Mutations in an antibody Fv modelled against a bacterial addiction module antitoxin

Target, a bacterial addiction module antitoxin (possibly a single domain of it): MYTLLAKPAVEKDLYSINPKDLPALNEKIKSLMTQPRQSHTEKLRGTDGYRLRVGKYRILYEIDDKSKTVTVCKVLHRKEAYR

Starting Fv, heavy and light variable domains: VH: QVQLQESGPGLVAPSQSLSITCTVSGFSLTDYHVNWVRQPPGKGLEWLGMILSTGSTSYNSALKSRLSISKDNSKSQVFLKMNSLHTDDTARYYCARLVASIMDYWGQGTTVTVSS VL: DIVLTQSPASLSASVGETVTITCRASGNSLYIVAWYQQKQGKSPQLLVYYIDELADGVPSRFSGSGSGTQYSLKINSLQPDDFGSYYCQHQTERATFGGGTKLEIK

In silico complex, binder last:
Amino acid sequence: MYTLLAKPAVEKDLYSINPKDLPALNEKIKSLMTQPRQSHTEKLRGTDGYRLRVGKYRILYEIDDKSKTVTVCKVLHRKEAYR
Amino acid sequence: QVQLQESGPGLVAPSQSLSITCTVSGFSLTDYHVNWVRQPPGKGLEWLGMILSTGSTSYNSALKSRLSISKDNSKSQVFLKMNSLHTDDTARYYCARLVASIMDYWGQGTTVTVSS
Amino acid sequence: DIVLTQSPASLSASVGETVTITCRASGNSLYIVAWYQQKQGKSPQLLVYYIDELADGVPSRFSGSGSGTQYSLKINSLQPDDFGSYYCQHQTERATFGGGTKLEIK
């Protein structure tokens, strides 16, 4: 089982999220502790980074198999215009 | 059998540095993380910092400028150093094993008194 | 920085009573809340993890609950061995403890 960490920036990301969507996000993020690599996971090229799709959200996270840690780095809403 | 045991100086003068050693057995420091936690007399628990199995560290933001955590994997030892001691650094200091986001094993703690 | 506010800070109760201790987080986060019990003169011990999972050997009269920013520990039918201090805790890149609740015999 992996230790779940979250960078401080994730707190701000979640502050703006519709509370109705938080339960599904929380469940999916907690599942990373037992299955850090899932069928909906995309490995980001050239990094230790991964992207997990949860409805209209994207969860950016890193896996360190040596230390057995999963670190959530960012939670993005699909409609955000930072492209 | 998993064990953690803290060893520290007992009494230290203000403005000096504190060094505490956490000696572990029954598990490898290359596989598990370690938290440091303190408790002033009659008060609550305060997280000080952690060291990951990889050697990466994280600290309580209020104490970060005075804290250093390191380890020696081959000796099964984790070290806590705190500089510029104040009398309110008097506390019982614990190390605890961190796995799966929980602290499942704790040391017995060691009391450090900061006094003239 | 997330702050965990426990209430009450202290509590007197009789054997057989039911008590509830609360832990409120200062903002939305992905909390994996744990509860630790500390008996006087002893090290803290894991009591509840992942919000509502009982640690091995913990009686079913203990229960954890909560979501979002509100979490609770409930102790049904208090026993003499339950008196002591209780701390909520969460783990992110930095860990945070609640201020603690001291549970005393009335």

The site combines the target's N-terminal segment and strand, from Met1 to Ala6, with a helical surface that includes Glu11, Leu14, Leu22, Asn26, Ile29, Lys30 and Met33. The region around Ser67 and Thr69 forms one edge. At the start, heavy CDR-H3 hydrogen-bonds to target Thr3 and Leu4, heavy His33 reaches Ser67 and Thr69, and light CDR-L1 lies across the helices.

All structures and effects described here come from computation, and none has been measured in an experiment. Numbering is sequential along each chain and follows no antibody scheme. Fv residues are labelled heavy or light, and unlabelled residues belong to the target. Each round is compared with the parent sequence, meaning the best design up to that point.

Round 1. Light Ser29→Leu, in CDR-L1, is computed to be strongly favorable. The serine only grazes Leu14 and Asn26, whereas the leucine hydrogen-bonds to Asn26 through its backbone. Nearby, light Tyr31 gains its own backbone hydrogen bond to Asn26 and settles against that residue and Leu4. Heavy His33 loses contact with Thr69, and light Leu30 with Ile29. Because the new bonds use main-chain atoms, the leucine probably acts indirectly, by changing how the loop sits on the helices. This variant becomes the parent sequence.

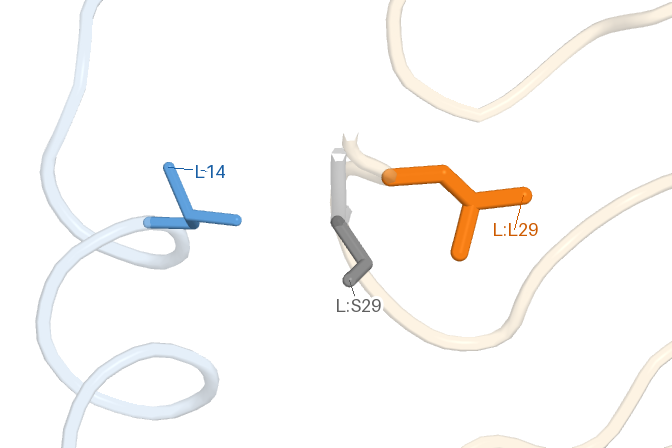
Light Ser29→Leu beside target Leu14, with the old side chain in gray, the new one in orange and the target in blue. Throughout, dashed lines are the polar contacts of just the one model drawn; only those that persist from model to model count as bonds in the text.

Round 2. Light Thr92→Asn, in CDR-L3, is computed to be unfavorable. The asparagine keeps the threonine's contact with Ala6 and adds a hydrogen bond to Glu11, while light Glu93 gains a main-chain bond with Ala6. However, light Arg94 loses its salt bridge to Glu11. The neutral amide may displace a better, charged partner for that carboxylate. The parent sequence is retained.

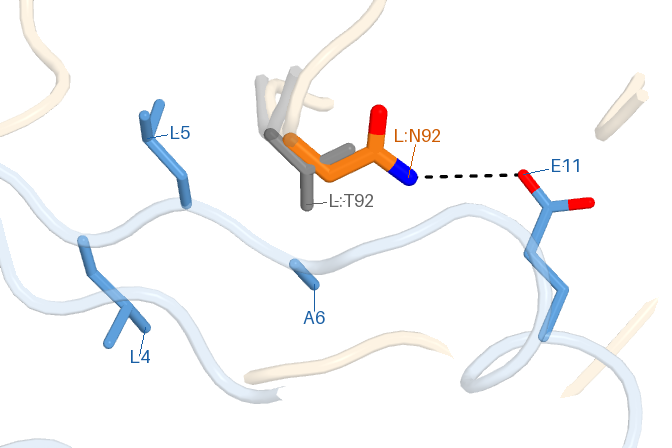
Light Thr92→Asn with target Leu4, Leu5, Ala6 and Glu11.

Round 3. For heavy Ser53→Tyr, in CDR-H2, the computed effect is strongly unfavorable. The serine makes only glancing contact with Ser67, and the tyrosine variant cannot be placed reliably on the target. A large ring may not fit at this edge of the site, although there are no dependable new contacts to confirm that.

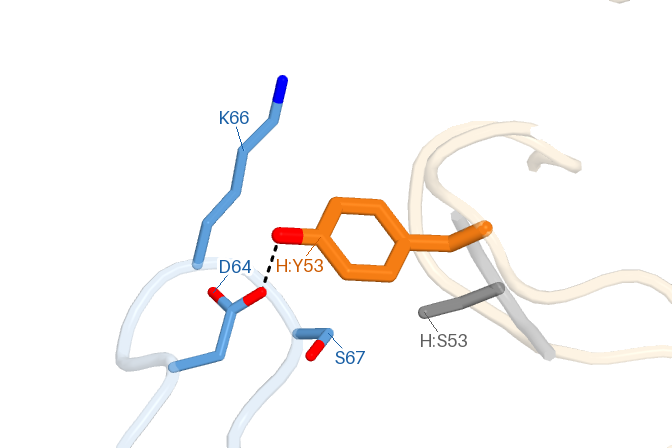
Heavy Ser53→Tyr with target Asp64, Lys66 and Ser67.

Round 4. Heavy Ser101→Leu, in CDR-H3, is computed to be highly unfavorable. The serine lies close against the target strand, bonding to Thr3 through its backbone and to the main chain of Leu4 through its hydroxyl. With leucine, no trustworthy complex emerges. The hydroxyl is gone, but the likelier difficulty is a bulky, branched side chain where the two chains approach so closely.

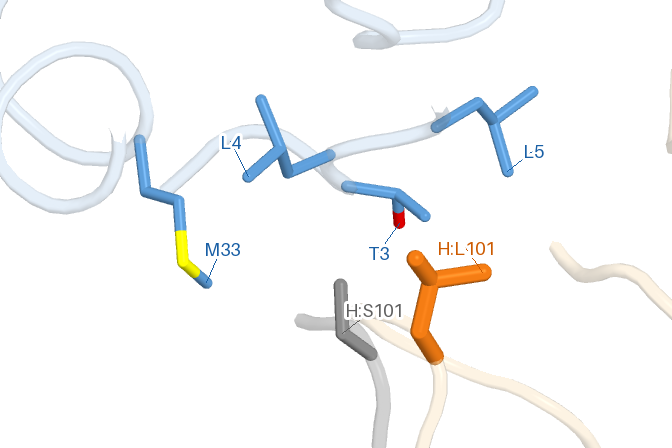
Heavy Ser101→Leu with target Thr3, Leu4, Leu5 and Met33.

Round 5. Together, heavy Ser101→Ala + light Tyr50→Phe + light Arg94→Lys are computed to be strongly unfavorable. In the parent sequence, these positions bond to Thr3 and Leu4, rest against Lys30 and Met33, and pair with Glu11, respectively. Each mutation is chemically conservative, yet the variant's placement is uncertain. This round cannot assign the loss to any one of them.

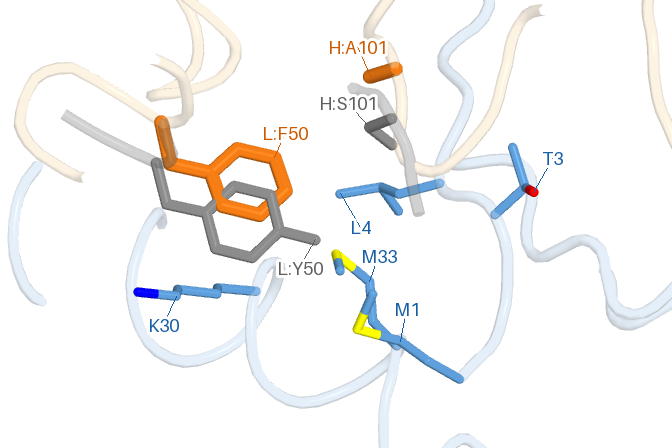
Light Tyr50→Phe and heavy Ser101→Ala with target Met1, Thr3, Leu4, Lys30 and Met33.

Round 6. On its own, light Tyr50→Phe, in CDR-L2, is computed to be about neutral. Phenylalanine covers Lys30 and Met33 as tyrosine does, which suggests that the ring matters more than the hydroxyl. Light Glu93 gains a main-chain bond with Ala6, and light Leu29 loses its bond to Asn26. This mutation alone therefore does not account for round 5. It is not carried forward.

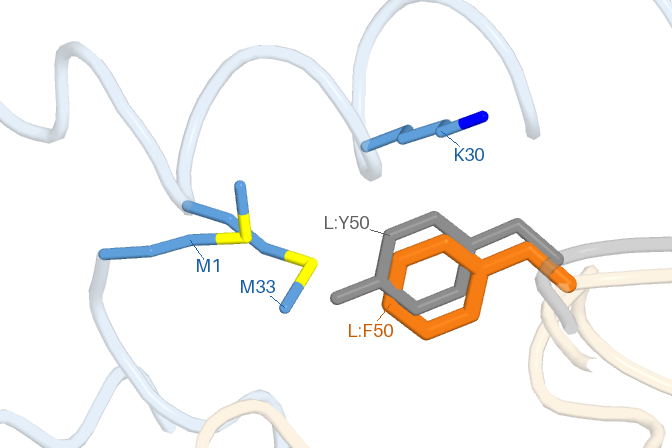
Light Tyr50→Phe with target Met1, Lys30 and Met33.

Round 7. Light Tyr31→Ser, in CDR-L1, leaves the computed result essentially unchanged. The tyrosine spans Leu4, Asn26, Ile29, Lys30 and Met33, whereas serine keeps only the contact and backbone hydrogen bond with Asn26. Light Leu30 now reaches Ile29, and light Ile32 reaches Met33. These neighbors appear to make up for the missing ring, so a broadly contacting side chain can still be dispensable. The parent sequence keeps its tyrosine.

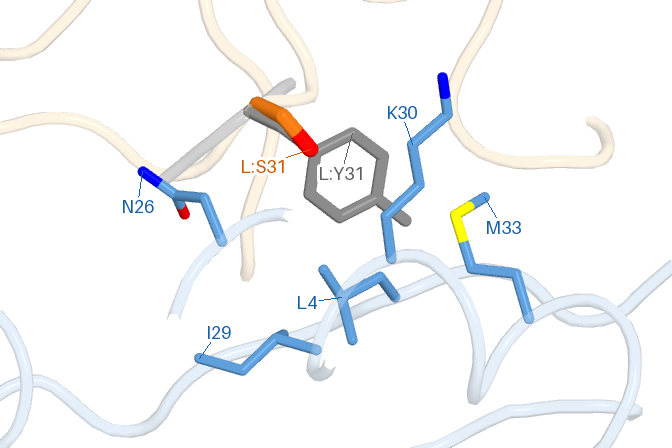
Light Tyr31→Ser with target Leu4, Asn26, Ile29, Lys30 and Met33.

Round 8. Light Glu53→Gln, in CDR-L2, is computed to be roughly neutral. The glutamate forms a salt bridge with Lys30, while the uncharged glutamine has no lasting contact with the target. The ion pair seems to contribute little, perhaps because water competes for both charges. The mutation is not adopted.

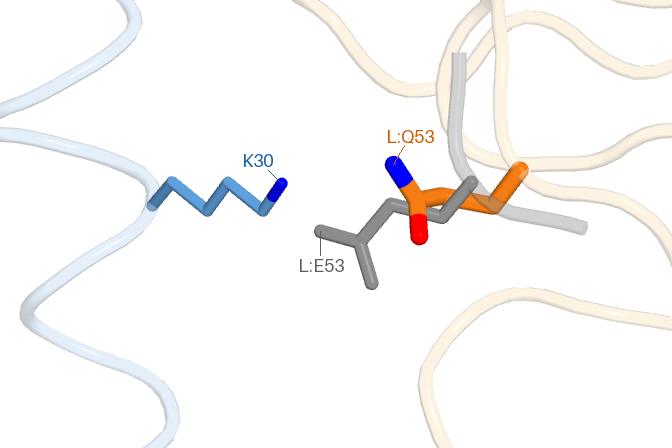
Light Glu53→Gln with target Lys30.

Round 9. The computed effect of light Asn28→Trp, in CDR-L1, is strongly unfavorable. Asparagine touches Leu14 and Leu22 and hydrogen-bonds to the Leu14 main chain. Tryptophan extends the contact to Tyr15 and Pro19 but gives up that bond. Light Leu29 and light Tyr31 also lose their backbone bonds to Asn26, and light Tyr31 leaves Leu4. The indole plausibly levers the loop out of position, at a cost that its larger surface does not repay.

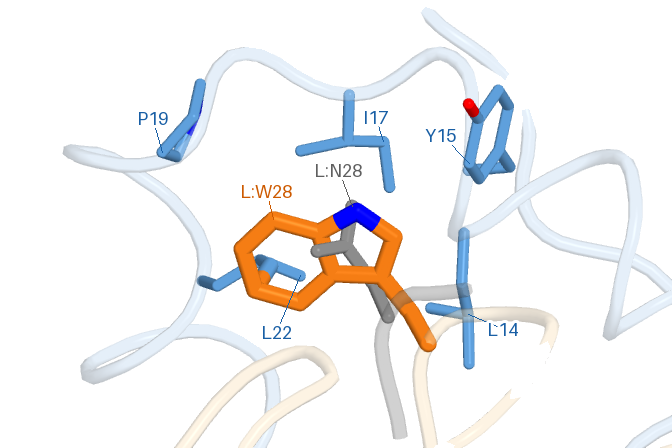
Light Asn28→Trp with target Leu14, Tyr15, Ile17, Pro19 and Leu22.

Round 10. Heavy Leu52→Pro + heavy Ser101→Gly + light Arg94→Lys is computed to be highly unfavorable. The original residues engage Leu5, the backbone-bonded stretch at Thr3 and Leu4, and Glu11, respectively, and the variant has no reliable binding mode. Proline could distort CDR-H2, and glycine could loosen CDR-H3. The light-chain lysine also occurs in round 5, which makes it suspect, but it is never tested alone.

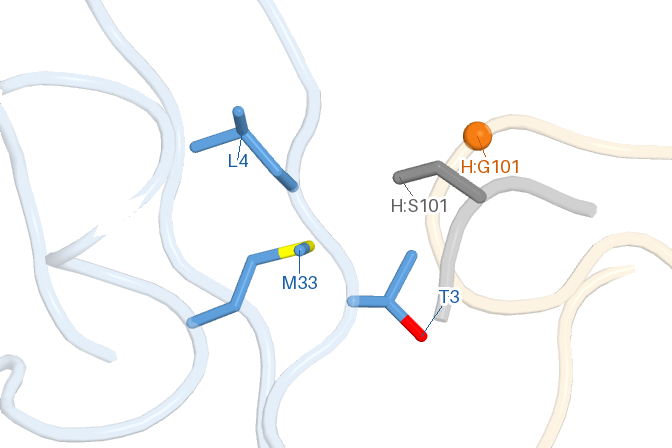
Heavy Ser101→Gly with target Thr3, Leu4 and Met33.

Round 11. The combination light Leu30→Ile + light Glu53→Ile + light Thr92→Arg is computed to be strongly unfavorable. The parent residues touch Leu14, pair with Lys30 and touch Ala6, respectively, but the variant's position on the target is unresolved. Round 8 suggests that losing the salt bridge is not enough to explain this. Altered branching in CDR-L1 or a long cation in CDR-L3 might disturb the fit, though the effects cannot be separated.

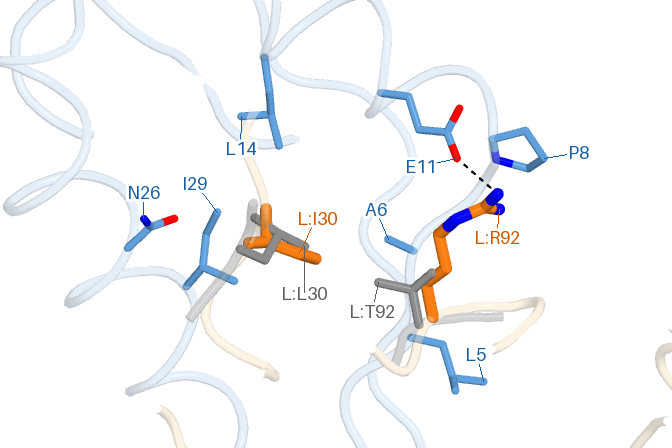
Light Leu30→Ile and light Thr92→Arg with target Ala6, Glu11, Leu14, Ile29 and neighboring residues.

Round 12. Heavy Val99→Ser, in CDR-H3, is computed to be strongly favorable. Both residues merely brush Thr3, so direct contact does not explain the gain. Elsewhere, heavy His33 acquires a hydrogen bond to Thr69, and light Glu93 acquires a main-chain bond with Ala6 and a salt bridge to Lys7. Contacts lapse between heavy His33 and Thr3, heavy Thr54 and Ser67, and heavy Ala100 and Met1. The smaller residue may let the Fv settle into a better polar fit. This variant is the new parent sequence.

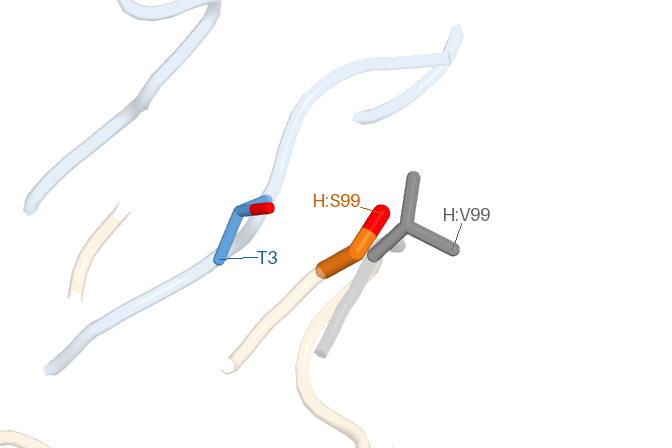
Heavy Val99→Ser with target Thr3.

Round 13. Heavy Ala100→Asp + light Tyr31→Ile + light Glu93→Tyr is computed to be unfavorable. The aspartate keeps the backbone bond to Thr3 and adds contact with Met1. The isoleucine holds on to Asn26 and Lys30 but not Leu4, Ile29 or Met33, and light Leu29 loses its bond to Asn26. Light Tyr93 keeps the main-chain bond with Ala6 and lies against Lys7 and Pro8, giving up the Leu5 contact and the Lys7 salt bridge. That lost charge pair, or a carboxylate beside nonpolar Met1, could explain the decline, but neither is isolated. The parent sequence stands.

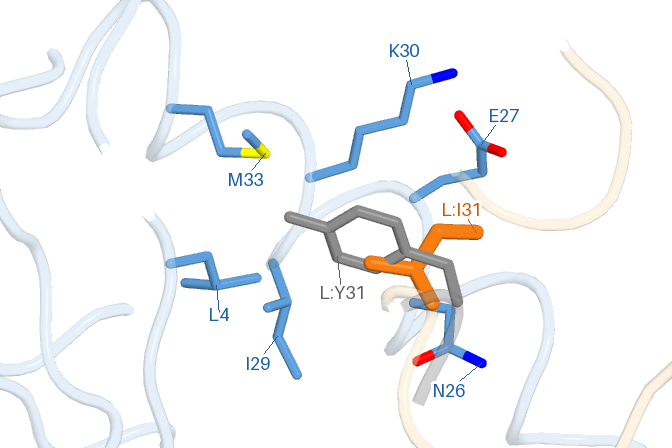
Light Tyr31→Ile with target Leu4, Asn26, Glu27, Ile29, Lys30 and Met33.

Round 14. With light Gly27→Asp + light Ile32→Glu + light Glu93→Lys, the computed outcome is strongly unfavorable. In the parent sequence, the glycine skims Tyr15, the isoleucine rests on Leu4, and the glutamate runs along Leu5 to Lys7. The variant yields no dependable complex. An acid facing hydrophobic Leu4 and a lysine facing Lys7 are both plausible liabilities, and replacing glycine may also strain CDR-L1.

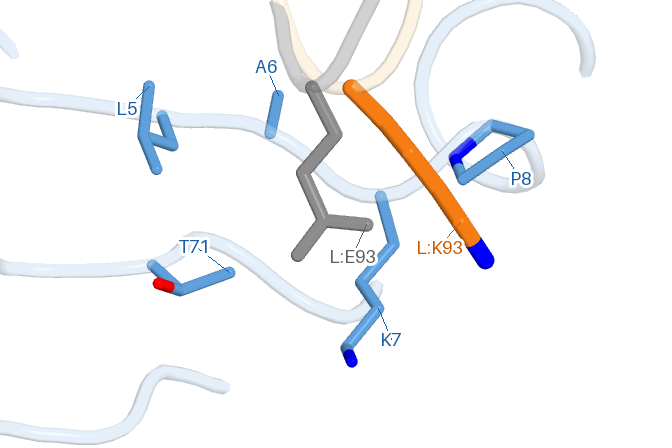
Light Glu93→Lys, laid onto the earlier design's pose, with target Leu5, Ala6, Lys7, Pro8 and Thr71.

Round 15. Heavy Ser101→Ala + light Tyr31→Val + light Glu53→Asp is computed to be favorable. The alanine loses the hydrogen bond to Leu4 and makes no persistent target contact. The valine keeps the backbone bond to Asn26 and touches Asn26 and Lys30, shedding the ring's other contacts, while the aspartate preserves the Lys30 salt bridge. Heavy Leu98 and light Ile32 gain contact with Leu5, and heavy Ala100 regains Met1, although light Leu29 loses its bond to Asn26. The smaller side chains may allow a closer approach to the strand, but no single mutation can be credited. The serine hydroxyl evidently is not essential in this background. All three mutations are kept.

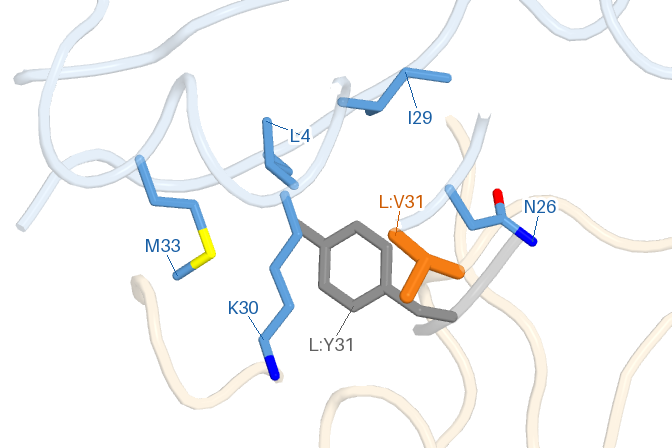
Light Tyr31→Val with target Leu4, Asn26, Ile29, Lys30 and Met33.

The best design overall comes from round 15 and is computed to be far more favorable than the starting Fv, with a confidently predicted interface. It carries heavy Val99→Ser + heavy Ser101→Ala + light Ser29→Leu + light Tyr31→Val + light Glu53→Asp.

Final Fv: VH: QVQLQESGPGLVAPSQSLSITCTVSGFSLTDYHVNWVRQPPGKGLEWLGMILSTGSTSYNSALKSRLSISKDNSKSQVFLKMNSLHTDDTARYYCARLSAAIMDYWGQGTTVTVSS VL: DIVLTQSPASLSASVGETVTITCRASGNLLVIVAWYQQKQGKSPQLLVYYIDDLADGVPSRFSGSGSGTQYSLKINSLQPDDFGSYYCQHQTERATFGGGTKLEIK

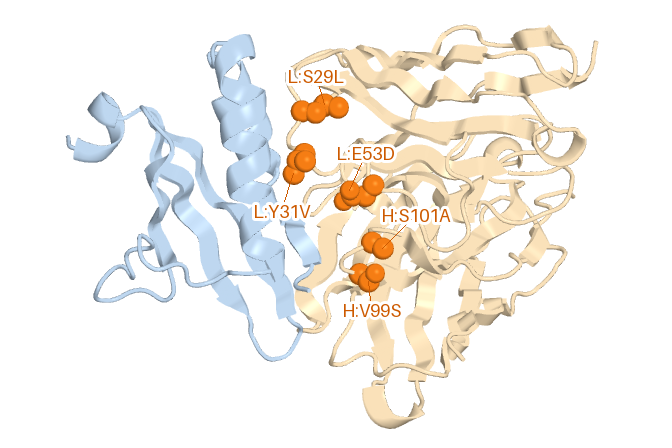
The final complex, with the target in pale blue, the Fv in pale orange and side chains that differ from the start as orange spheres.

For this target, the predictions favor main-chain hydrogen bonds surrounded by compact side chains. Heavy Ala100 bonds to Thr3, light Glu93 to Ala6 and light Val31 to Asn26, each through its backbone. The largest gains come from leucine at light 29 and serine at heavy 99, both apparently by repositioning other residues. Heavy 101 suits a small residue such as serine or alanine, and light 31 needs no ring.

Nonpolar side chains cover the hydrophobic surface: heavy Leu98 and light Ile32 at Leu5, light Leu30 at Leu14 and Ile29, and an aromatic ring at light 50 over Lys30 and Met33. Asparagine at light 28 bonds to the Leu14 main chain, heavy His33 bonds to Thr69, and threonine is preferred to asparagine at light 92. Acids at light 93, heavy 31 and light 53 meet Lys7, Lys66 and Lys30, respectively, though the last pairing appears optional.

The predictions disfavor tyrosine at heavy 53, leucine at heavy 101 and tryptophan at light 28, which points to limited room at each. On weaker evidence from combined mutations, they also argue against charge at light 32, removing the acid at light 93 and replacing light Arg94 with lysine.